# Reading mutations at a nanobody–thioesterase interface

The target was a thioesterase from Actinomycetes.

Target sequence, possibly a single domain: MRHEVTGADTAVSLGSGDVPVLATPRLIAWLEAATVRAAAPFTAPGRTTVGTEIRVRHLRATPVGGRVEVTAEAPAAEGRRLTFRVSAVDGAGELVADGEIHRVLVDRERFLASAPAAPAARPEGTEDSGNSKDSEG

Starting nanobody, numbered sequentially along the chain: QVQLVESGGGLVQPGGSLRLSCAASGFTFSDAAMTWVRQAPGKGPEWIAVIEGDVIFPRTDSTKGRFTISRDNAKNTLYLQMTSLKPEDTALYYCAKEGYFSAELDYRGPGTQVTVSS

Modelled complex:
């Protein structure tokens, strides 16, 4: 997937920094979009994927007007978890980013029904996902 | 408090069958993604299958066609039907609840031992 960096894509514009170059959160959004496309073969009617974990290195600044090409490899599947290796290169072919993104296969309706209906203010109760830490199997 | 308690393990001859059960409490069972995991001595954990709603996500090829995961939401019980058992199926079998969004294990039971020997 190819992108051109605009003024709206910069760290200063997104509030993620004070420099006028491609914001890391925006680059991550582009990488995630590539994983959505790569996940399409793994979804049946009524099912979708949701992003859960992102480990990305942002290795090179890209100015406004610069090009970025993002890639997601076909994922490794472990049950409901899909793991994508991702990368980005600039118009000169230099590595801009690499990393790993996780997505989880879910039923769309059940996922939306399980989302907290929290008020705009901080919730007073516990979250639906529970308070337990993971245990190693 | 979440509890998962497995039963139905034991000693069985090769080619035999067992049905494992996992009694669940302390959460809305019907909303949970549930899994069976096995661990043989000196090996890492091996996920067998995940069930979410009525959909089964198989994980391992070594048990494919021989082991079937199922659930009874009225009884808050997860099952593993095991057939054509082999000595290499000898392991501690435990059920676990996945985090719905993360697909990581939130809770696991203490497990039930399955030993397959002639």
């Amino acid at each position: 997937m190819r992108h051109e960096v605009t003024g709206a894509d910069t760290a200063v514009s997104l509030g993620s920094g004070d420099v006028p170059v491609l914001a890391t959160p925006r680059l991550i959004a582009w990488l995630e979009a590539a994983t959505v496309r790569a996940a399409a073969p793994f979804t049946a009617p009524g099912r979708t994927t949701v992003g859960t974990e992102i480990r990305v290195r942002h290795l090179r600044a890209t100015p406004v007007g610069g090009r970025v090409e993002v890639t997601a490899e076909a994922p490794a599947a472990e049950g409901r978890r899909l793991t994508f290796r991702v990368s980005a290169v600039d118009g000169a072919g230099e590595l801009v980013a690499d990393g790993e993104i996780h997505r989880v296969l879910v039923d769309r309706e059940r996922f939306l029904a399980s989302a907290p209906a929290a008020p705009a203010a901080r919730p007073e109760g516990t979250e639906d996902s529970g308070n337990s830490k993971d245990s190693e199997g | 408090q979440v509890q998962l308690v497995e039963s139905g393990g034991g000693l069985v001859q090769p080619g035999g069958s067992l049905r494992l059960s996992c009694a669940a409490s302390g959460f809305t069972f019907s909303d949970a993604a549930m899994t069976w995991v096995r661990q043989a001595p000196g090996k890492g954990p091996e996920w067998i299958a995940v069930i979410e709603g009525d959909v089964i996500f198989p994980r391992t090829d070594s048990t494919k066609g021989r082991f079937t995961i199922s659930r009874d939401n009225a009884k808050n019980t997860l099952y593993l039907q095991m057939t054509s058992l082999k000595p290499e199926d000898t392991a501690l079998y435990y059920c676990a609840k996945e985090g719905y969004f993360s697909a990581e294990l939130d809770y696991r039971g203490p497990g039930t031992q399955v030993t397959v020997s002639s």

All structures and binding effects described here, however plausible, were computed rather than measured.

## 1. Candidate p.Glu52Gly

The predicted effect of p.Glu52Gly on binding, judged against the starting design, was a large reduction. In the binder's CDR2 loop, Glu52 had formed salt bridges with target Arg47 and Arg110 and rested against Arg80 and Arg110. The glycine variant could not be placed reliably, but removing a negative charge from among these arginines was a likely cause.

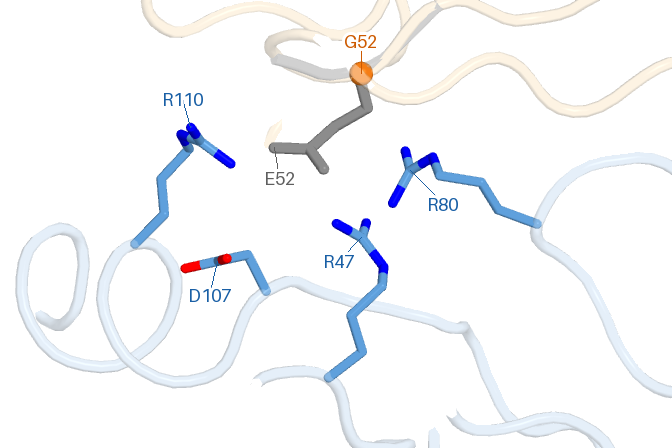
The p.Glu52Gly variant laid onto the earlier pose, with the old side chain gray, the new residue orange and target Arg47, Arg80, Asp107 and Arg110 blue. Only one of the repeated predictions is pictured each time, with dashes for its possible hydrogen bonds; the text goes by what most predictions agree on, which may be fewer bonds.

## 2. Candidate p.Glu98Asp

Binding-wise, the p.Glu98Asp variant was predicted to be impaired relative to the start. Glu98, in CDR3, had made a salt bridge with Arg80 in a target loop. Aspartate keeps the charge but is one methylene shorter, so it may have lacked the reach, although no dependable pose was available to confirm this.

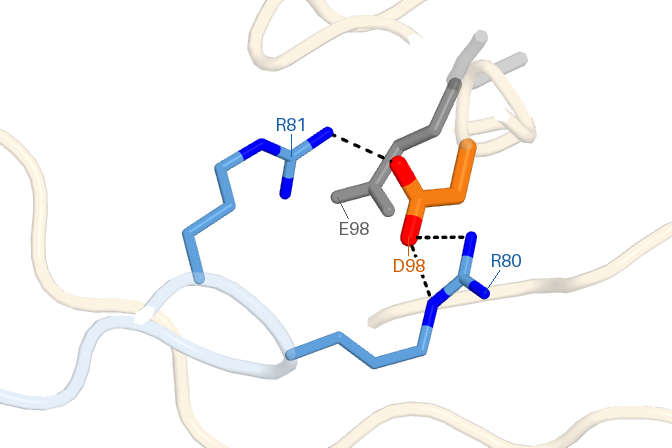
The p.Glu98Asp site with target Arg80 and Arg81.

## 3. Candidate p.Asp31Tyr

With p.Asp31Tyr, binding was expected to increase over the starting design. Asp31, in CDR1, had only grazed target Arg110, whereas tyrosine lay against both Arg110 and Ala113 on a target helix. The broad ring probably covered surface that the short aspartate could not reach. This candidate became the best design so far.

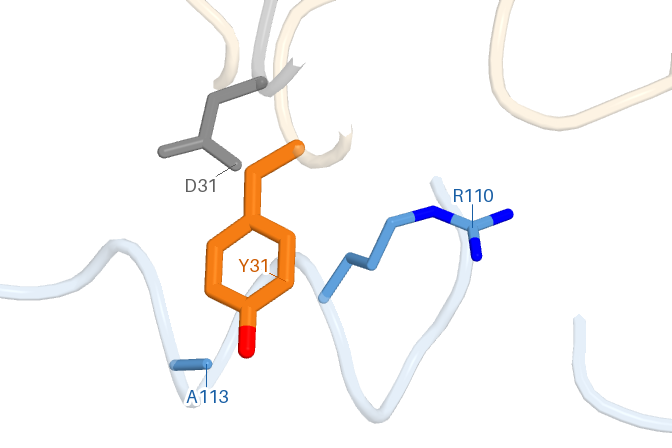
The p.Asp31Tyr site with target Arg110 and Ala113.

## 4. Candidate p.Ala103Ile

Predicted binding after p.Ala103Ile was reduced compared with the best design so far. Ala103, in CDR3, had fitted against target Arg80 and Val104, but isoleucine met Arg81 instead. Binder Tyr100 also lost its contact with target Val106 and its hydrogen bonds to Arg80 and Asp107, while gaining a contact with Ser114. The branched side chain seemed to have displaced the surrounding loop.

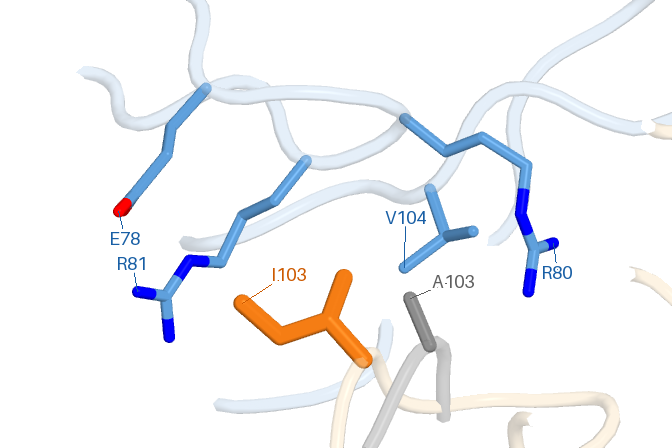
The p.Ala103Ile site with target Glu78, Arg80, Arg81 and Val104.

## 5. Candidate p.Val50Gln

The verdict on p.Val50Gln was weaker predicted binding. The binder's Val50, in CDR2, had pressed against target Arg80, while glutamine merely brushed Glu78, Gly79 and Arg80. A compact nonpolar group probably supported the arginine better than a flexible polar one, so valine stayed.

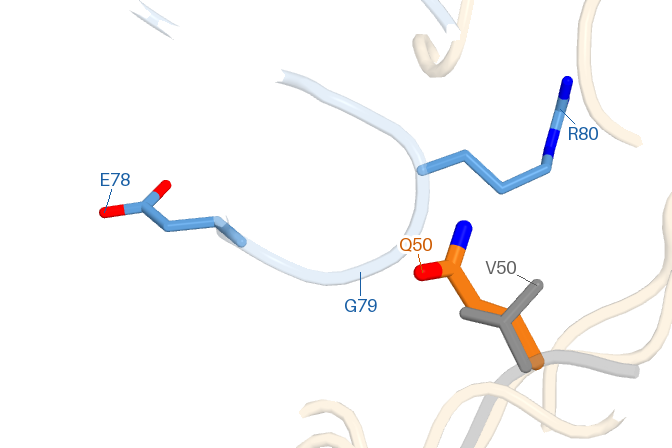
The p.Val50Gln site with target Glu78, Gly79 and Arg80.

## 6. Candidate p.Gly99Asn

Modeling suggested that, upon p.Gly99Asn, the binder gained affinity. This CDR3 position kept its backbone hydrogen bond to target Arg80, and the neighboring Tyr100 now also leaned on that arginine. Asparagine added no contact of its own, so the benefit may have come from steadying a loop that glycine had left flexible. The mutation was carried forward with Tyr31.

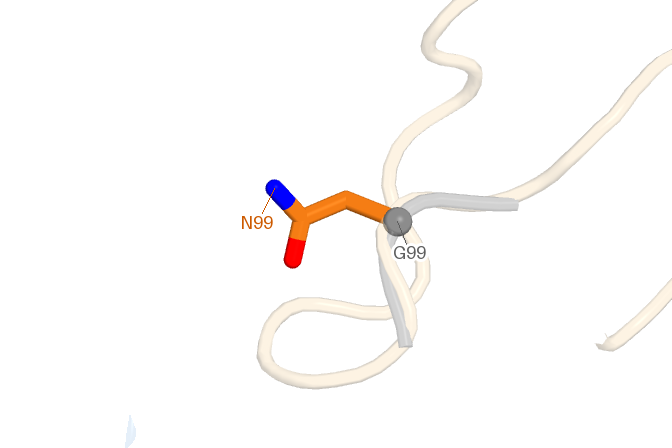
The p.Gly99Asn site, with no target residue near enough to draw.

## 7. Candidate p.Phe57Tyr

The computed effect of p.Phe57Tyr on binding, judged against the best design so far, was roughly neutral. Both rings at this CDR2 position sat against target Gly79, Arg80 and Leu105, and tyrosine added a hydrogen bond to Arg47. That bond may only have repaid the cost of taking its partners out of water. Phenylalanine was retained.

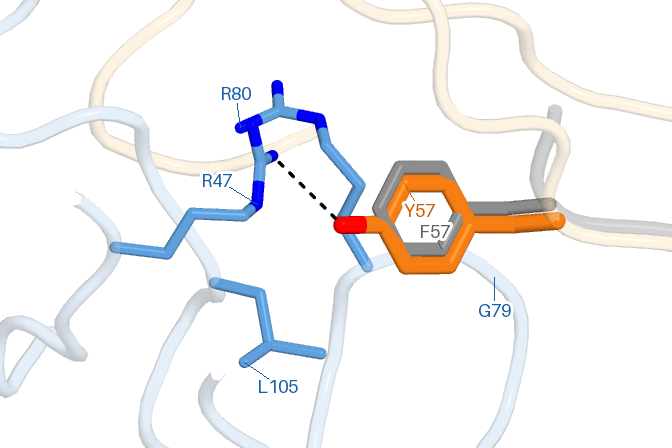
The p.Phe57Tyr site with target Arg47, Gly79, Arg80 and Leu105.

## 8. Candidate p.Tyr100Pro

In predicted binding, the p.Tyr100Pro variant was severely impaired. Tyr100, in CDR3, had nestled among target Arg80, Val106, Arg110 and Phe111 and hydrogen-bonded to the backbone of Asp107. Proline preserved only the backbone hydrogen bond to Arg80, and binder Glu52 lost its packing against that residue too. Proline's small ring apparently left the tyrosine's site unfilled.

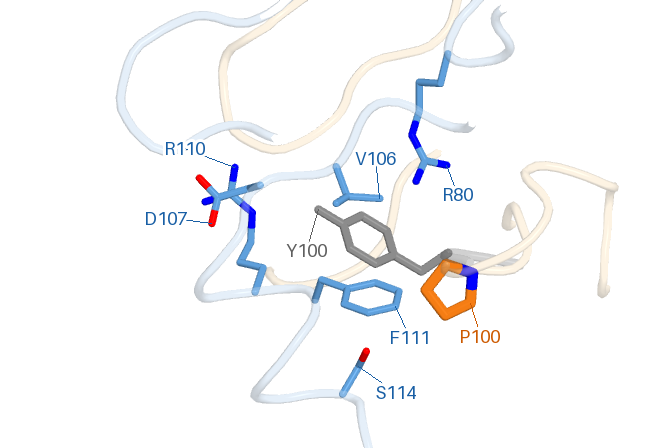
The p.Tyr100Pro site with target Arg80, Val106, Asp107, Arg110 and Phe111.

## 9. Candidate p.Phe57Trp

Once p.Phe57Trp was introduced, binding was expected to fall far below that of the best design so far. Phenylalanine had fitted against target Gly79, Arg80 and Leu105, but the tryptophan variant yielded no trustworthy arrangement. Its double ring may have been too large for the space, though there were no reliable contacts to show it.

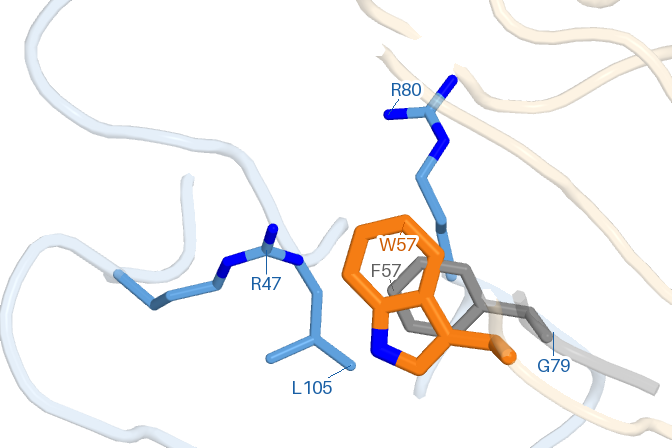
The p.Phe57Trp site with target Arg47, Gly79, Arg80 and Leu105.

## 10. Candidate p.Tyr100Trp

Binding after p.Tyr100Trp was, by prediction, greatly reduced. Tryptophan gave up all of tyrosine's contacts and lay against target Ser114 instead, while binder Glu52 lost a backbone hydrogen bond to target Arg47. Aromatic character alone seemed insufficient, perhaps because the larger ring could neither fit the site nor reproduce the bond to Asp107.

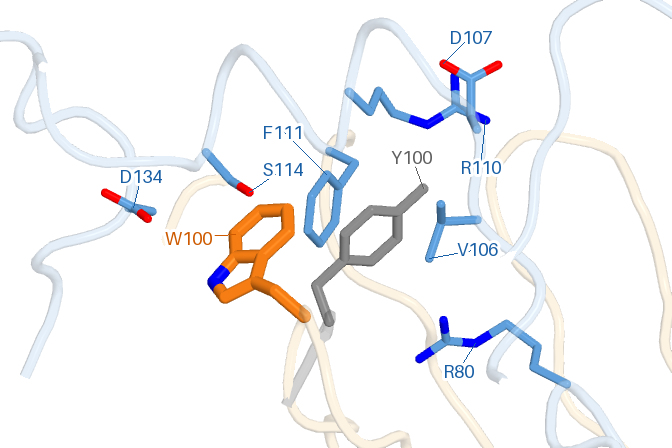
The p.Tyr100Trp site with target Arg80, Asp107, Arg110, Phe111 and Ser114.

## 11. Candidate p.Glu52Asp

For p.Glu52Asp, the upshot was better predicted binding. Like glutamate, aspartate formed salt bridges with target Arg47 and Arg110, made a backbone hydrogen bond to Arg47 and rested on Arg80. The difference lay at binder Tyr100, which gained a hydrogen bond to target Arg110. The shorter acid may have held that arginine in a more useful position. Asp52 joined Tyr31 and Asn99 in the best design so far.

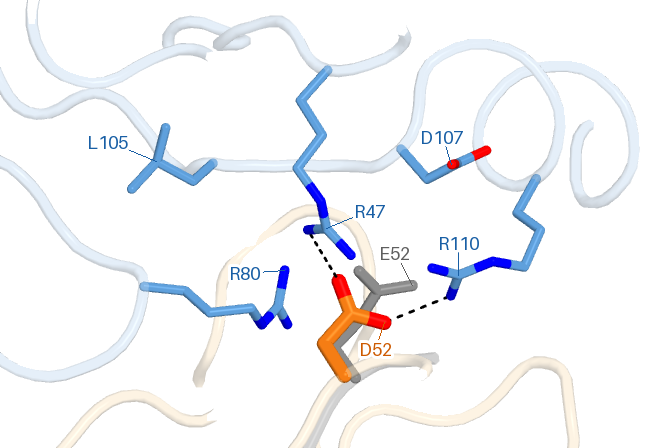
The p.Glu52Asp site with target Arg47, Arg80, Leu105, Asp107 and Arg110.

## 12. Candidate p.Phe57His

Modeling suggested that, with p.Phe57His, the binder retained about the same affinity. Histidine kept the contacts with target Gly79, Arg80 and Leu105. Together with the tyrosine result, this implied that a flat ring of moderate size mattered more here than its polarity. The mutation was not carried forward.

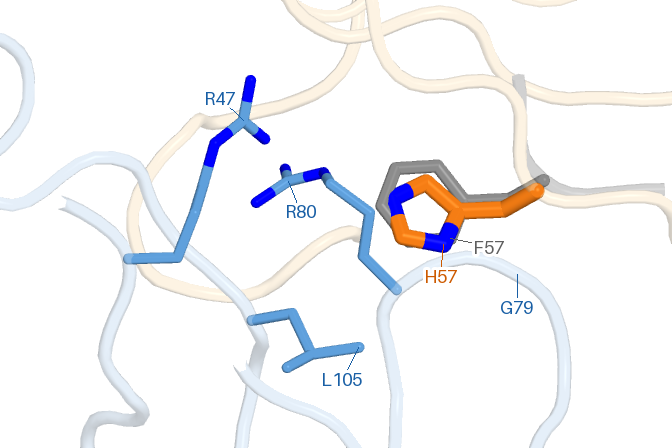
The p.Phe57His site with target Arg47, Gly79, Arg80 and Leu105.

## 13. Candidate p.Tyr100Asn

The effect of p.Tyr100Asn, judged against the best design so far, was a steep drop in predicted binding. Asparagine made a hydrogen bond to target Ser114 but lost tyrosine's packing and its bonds to Arg80, Asp107 and Arg110. A short polar side chain presumably could not span the site as the ring and its hydroxyl had.

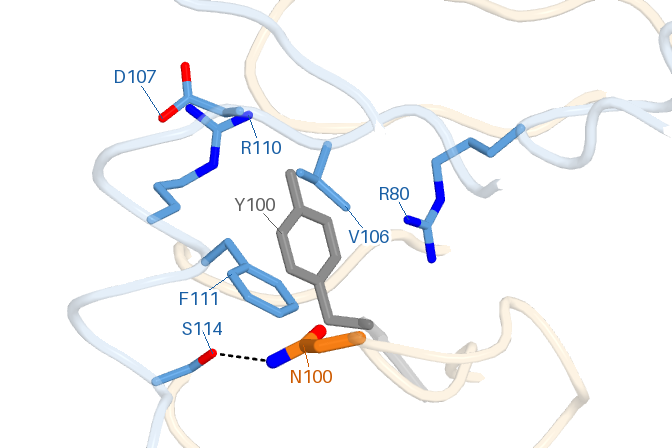
The p.Tyr100Asn site with target Arg80, Asp107, Arg110 and Ser114.

## 14. Candidate p.Phe101Leu

As for binding, the p.Phe101Leu variant was computed to be impaired. Both side chains at this CDR3 position touched the target's strand residues Val50 and Thr52 and its helix residue Phe111, so the contacts did not explain the loss. A flat aromatic face may simply have matched this surface more closely than branched leucine.

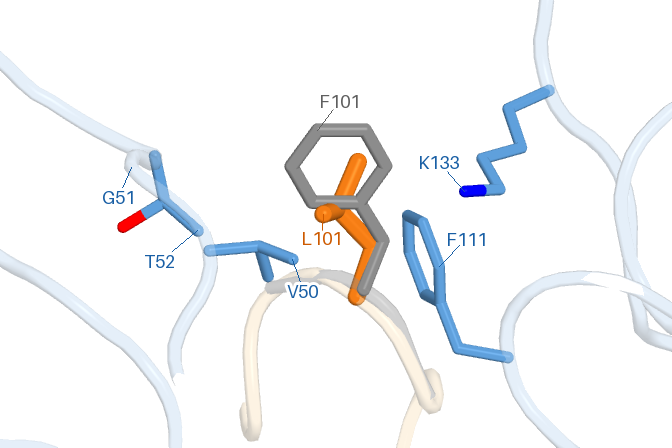
The p.Phe101Leu site with target Val50, Gly51, Thr52 and Phe111.

## 15. Candidate p.Tyr100Ile

With p.Tyr100Ile in place, binding was expected to decrease sharply. Isoleucine kept the backbone hydrogen bond to target Arg80 and the contact with Phe111, but lost the remaining packing and the bonds to Asp107 and Arg110. Hydrophobic bulk appeared to be a poor substitute for a long, flat side chain with a polar tip.

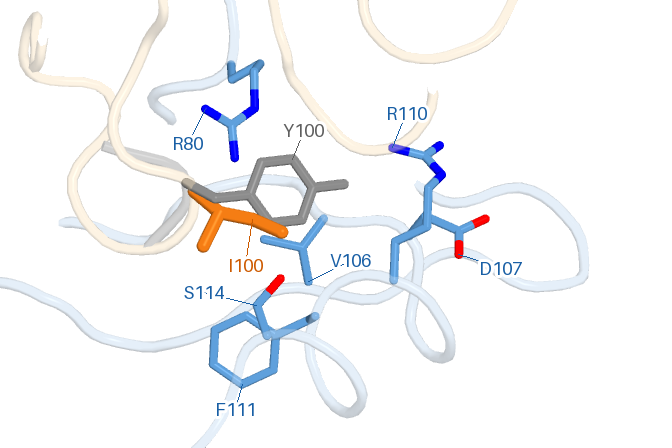
The p.Tyr100Ile site with target Arg80, Val106, Asp107, Arg110 and Phe111.

## 16. Candidate p.Phe57Asn

Modeled binding after p.Phe57Asn was reduced. Asparagine still touched target Gly79 but no longer Arg80 or Leu105. Binder Asp52 lost its backbone hydrogen bond to target Arg47, and binder Arg59 its contact with Gly79. New contacts from the binder's Tyr31, Trp47 and Val50 apparently failed to compensate, again suggesting that this position needed a ring.

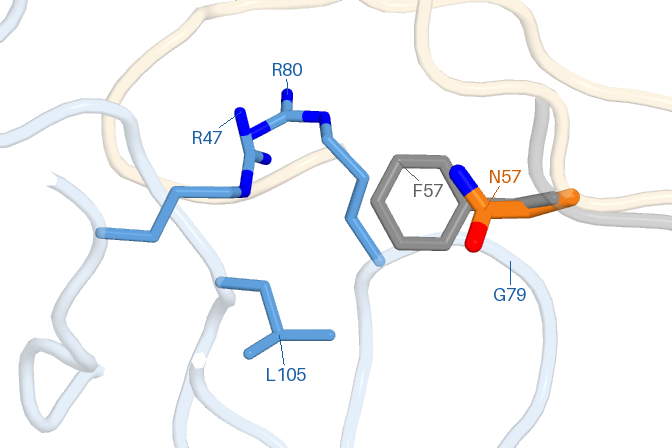
The p.Phe57Asn site with target Arg47, Gly79, Arg80 and Leu105.

## 17. Candidate p.Ser30Glu

The verdict on p.Ser30Glu was that predicted binding stayed about the same. Serine and glutamate at this CDR1 position both only skimmed target Arg110, and no salt bridge formed. The added charge probably remained in water at the edge of the interface. Serine was kept.

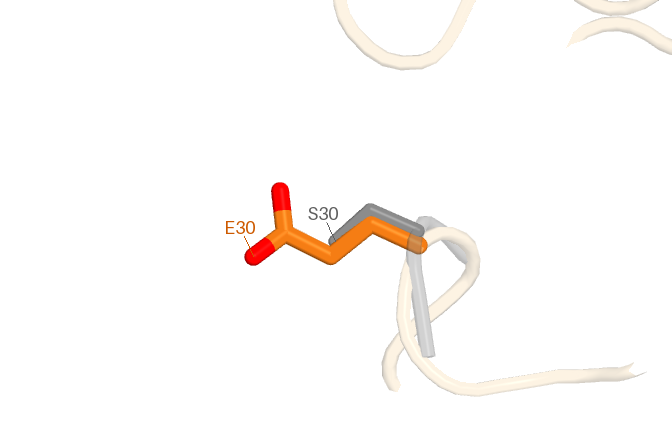
The p.Ser30Glu site, with no target residue near enough to draw.

## The best design and what the target favored

The best design overall was candidate 11, which combined p.Asp31Tyr, p.Glu52Asp and p.Gly99Asn and was predicted to bind far better than the start.

Its sequence: QVQLVESGGGLVQPGGSLRLSCAASGFTFSYAAMTWVRQAPGKGPEWIAVIDGDVIFPRTDSTKGRFTISRDNAKNTLYLQMTSLKPEDTALYYCAKENYFSAELDYRGPGTQVTVSS

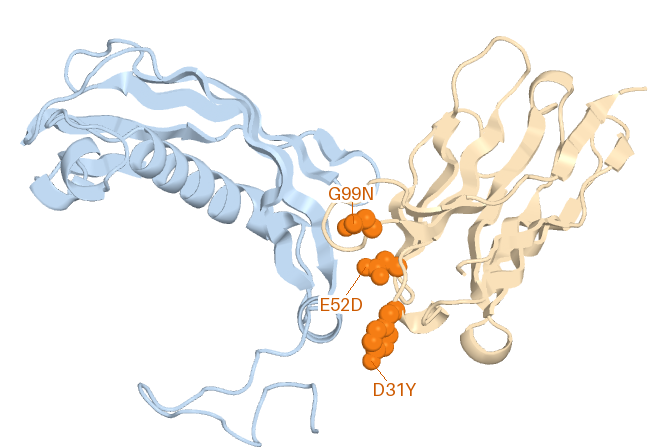
The final complex, with the target pale blue, the binder pale orange and the side chains that differ from the start as orange spheres.

The predictions favored a binder that met the target's arginines with acids of suitable length: aspartate at position 52 for Arg47 and Arg110, and glutamate at 98 for Arg80. Compact side chains, valine at 50 and alanine at 103, fared better than the larger ones tried. Asparagine was preferred to glycine at 99, possibly for its effect on the loop.

Rings carried much of the remaining modeled interface. Binder position 100 favored tyrosine, which combined packing with hydrogen bonds to target Asp107 and Arg110. Position 101 favored phenylalanine beside target Phe111, and position 31 favored tyrosine against Arg110. Position 57 accepted phenylalanine, tyrosine or histidine about equally.

The predictions argued most strongly against replacing Tyr100, removing the acid at 52 or placing tryptophan at 57. They also discouraged shortening Glu98, dropping the ring at 57 or 101, and introducing glutamine at 50 or isoleucine at 103.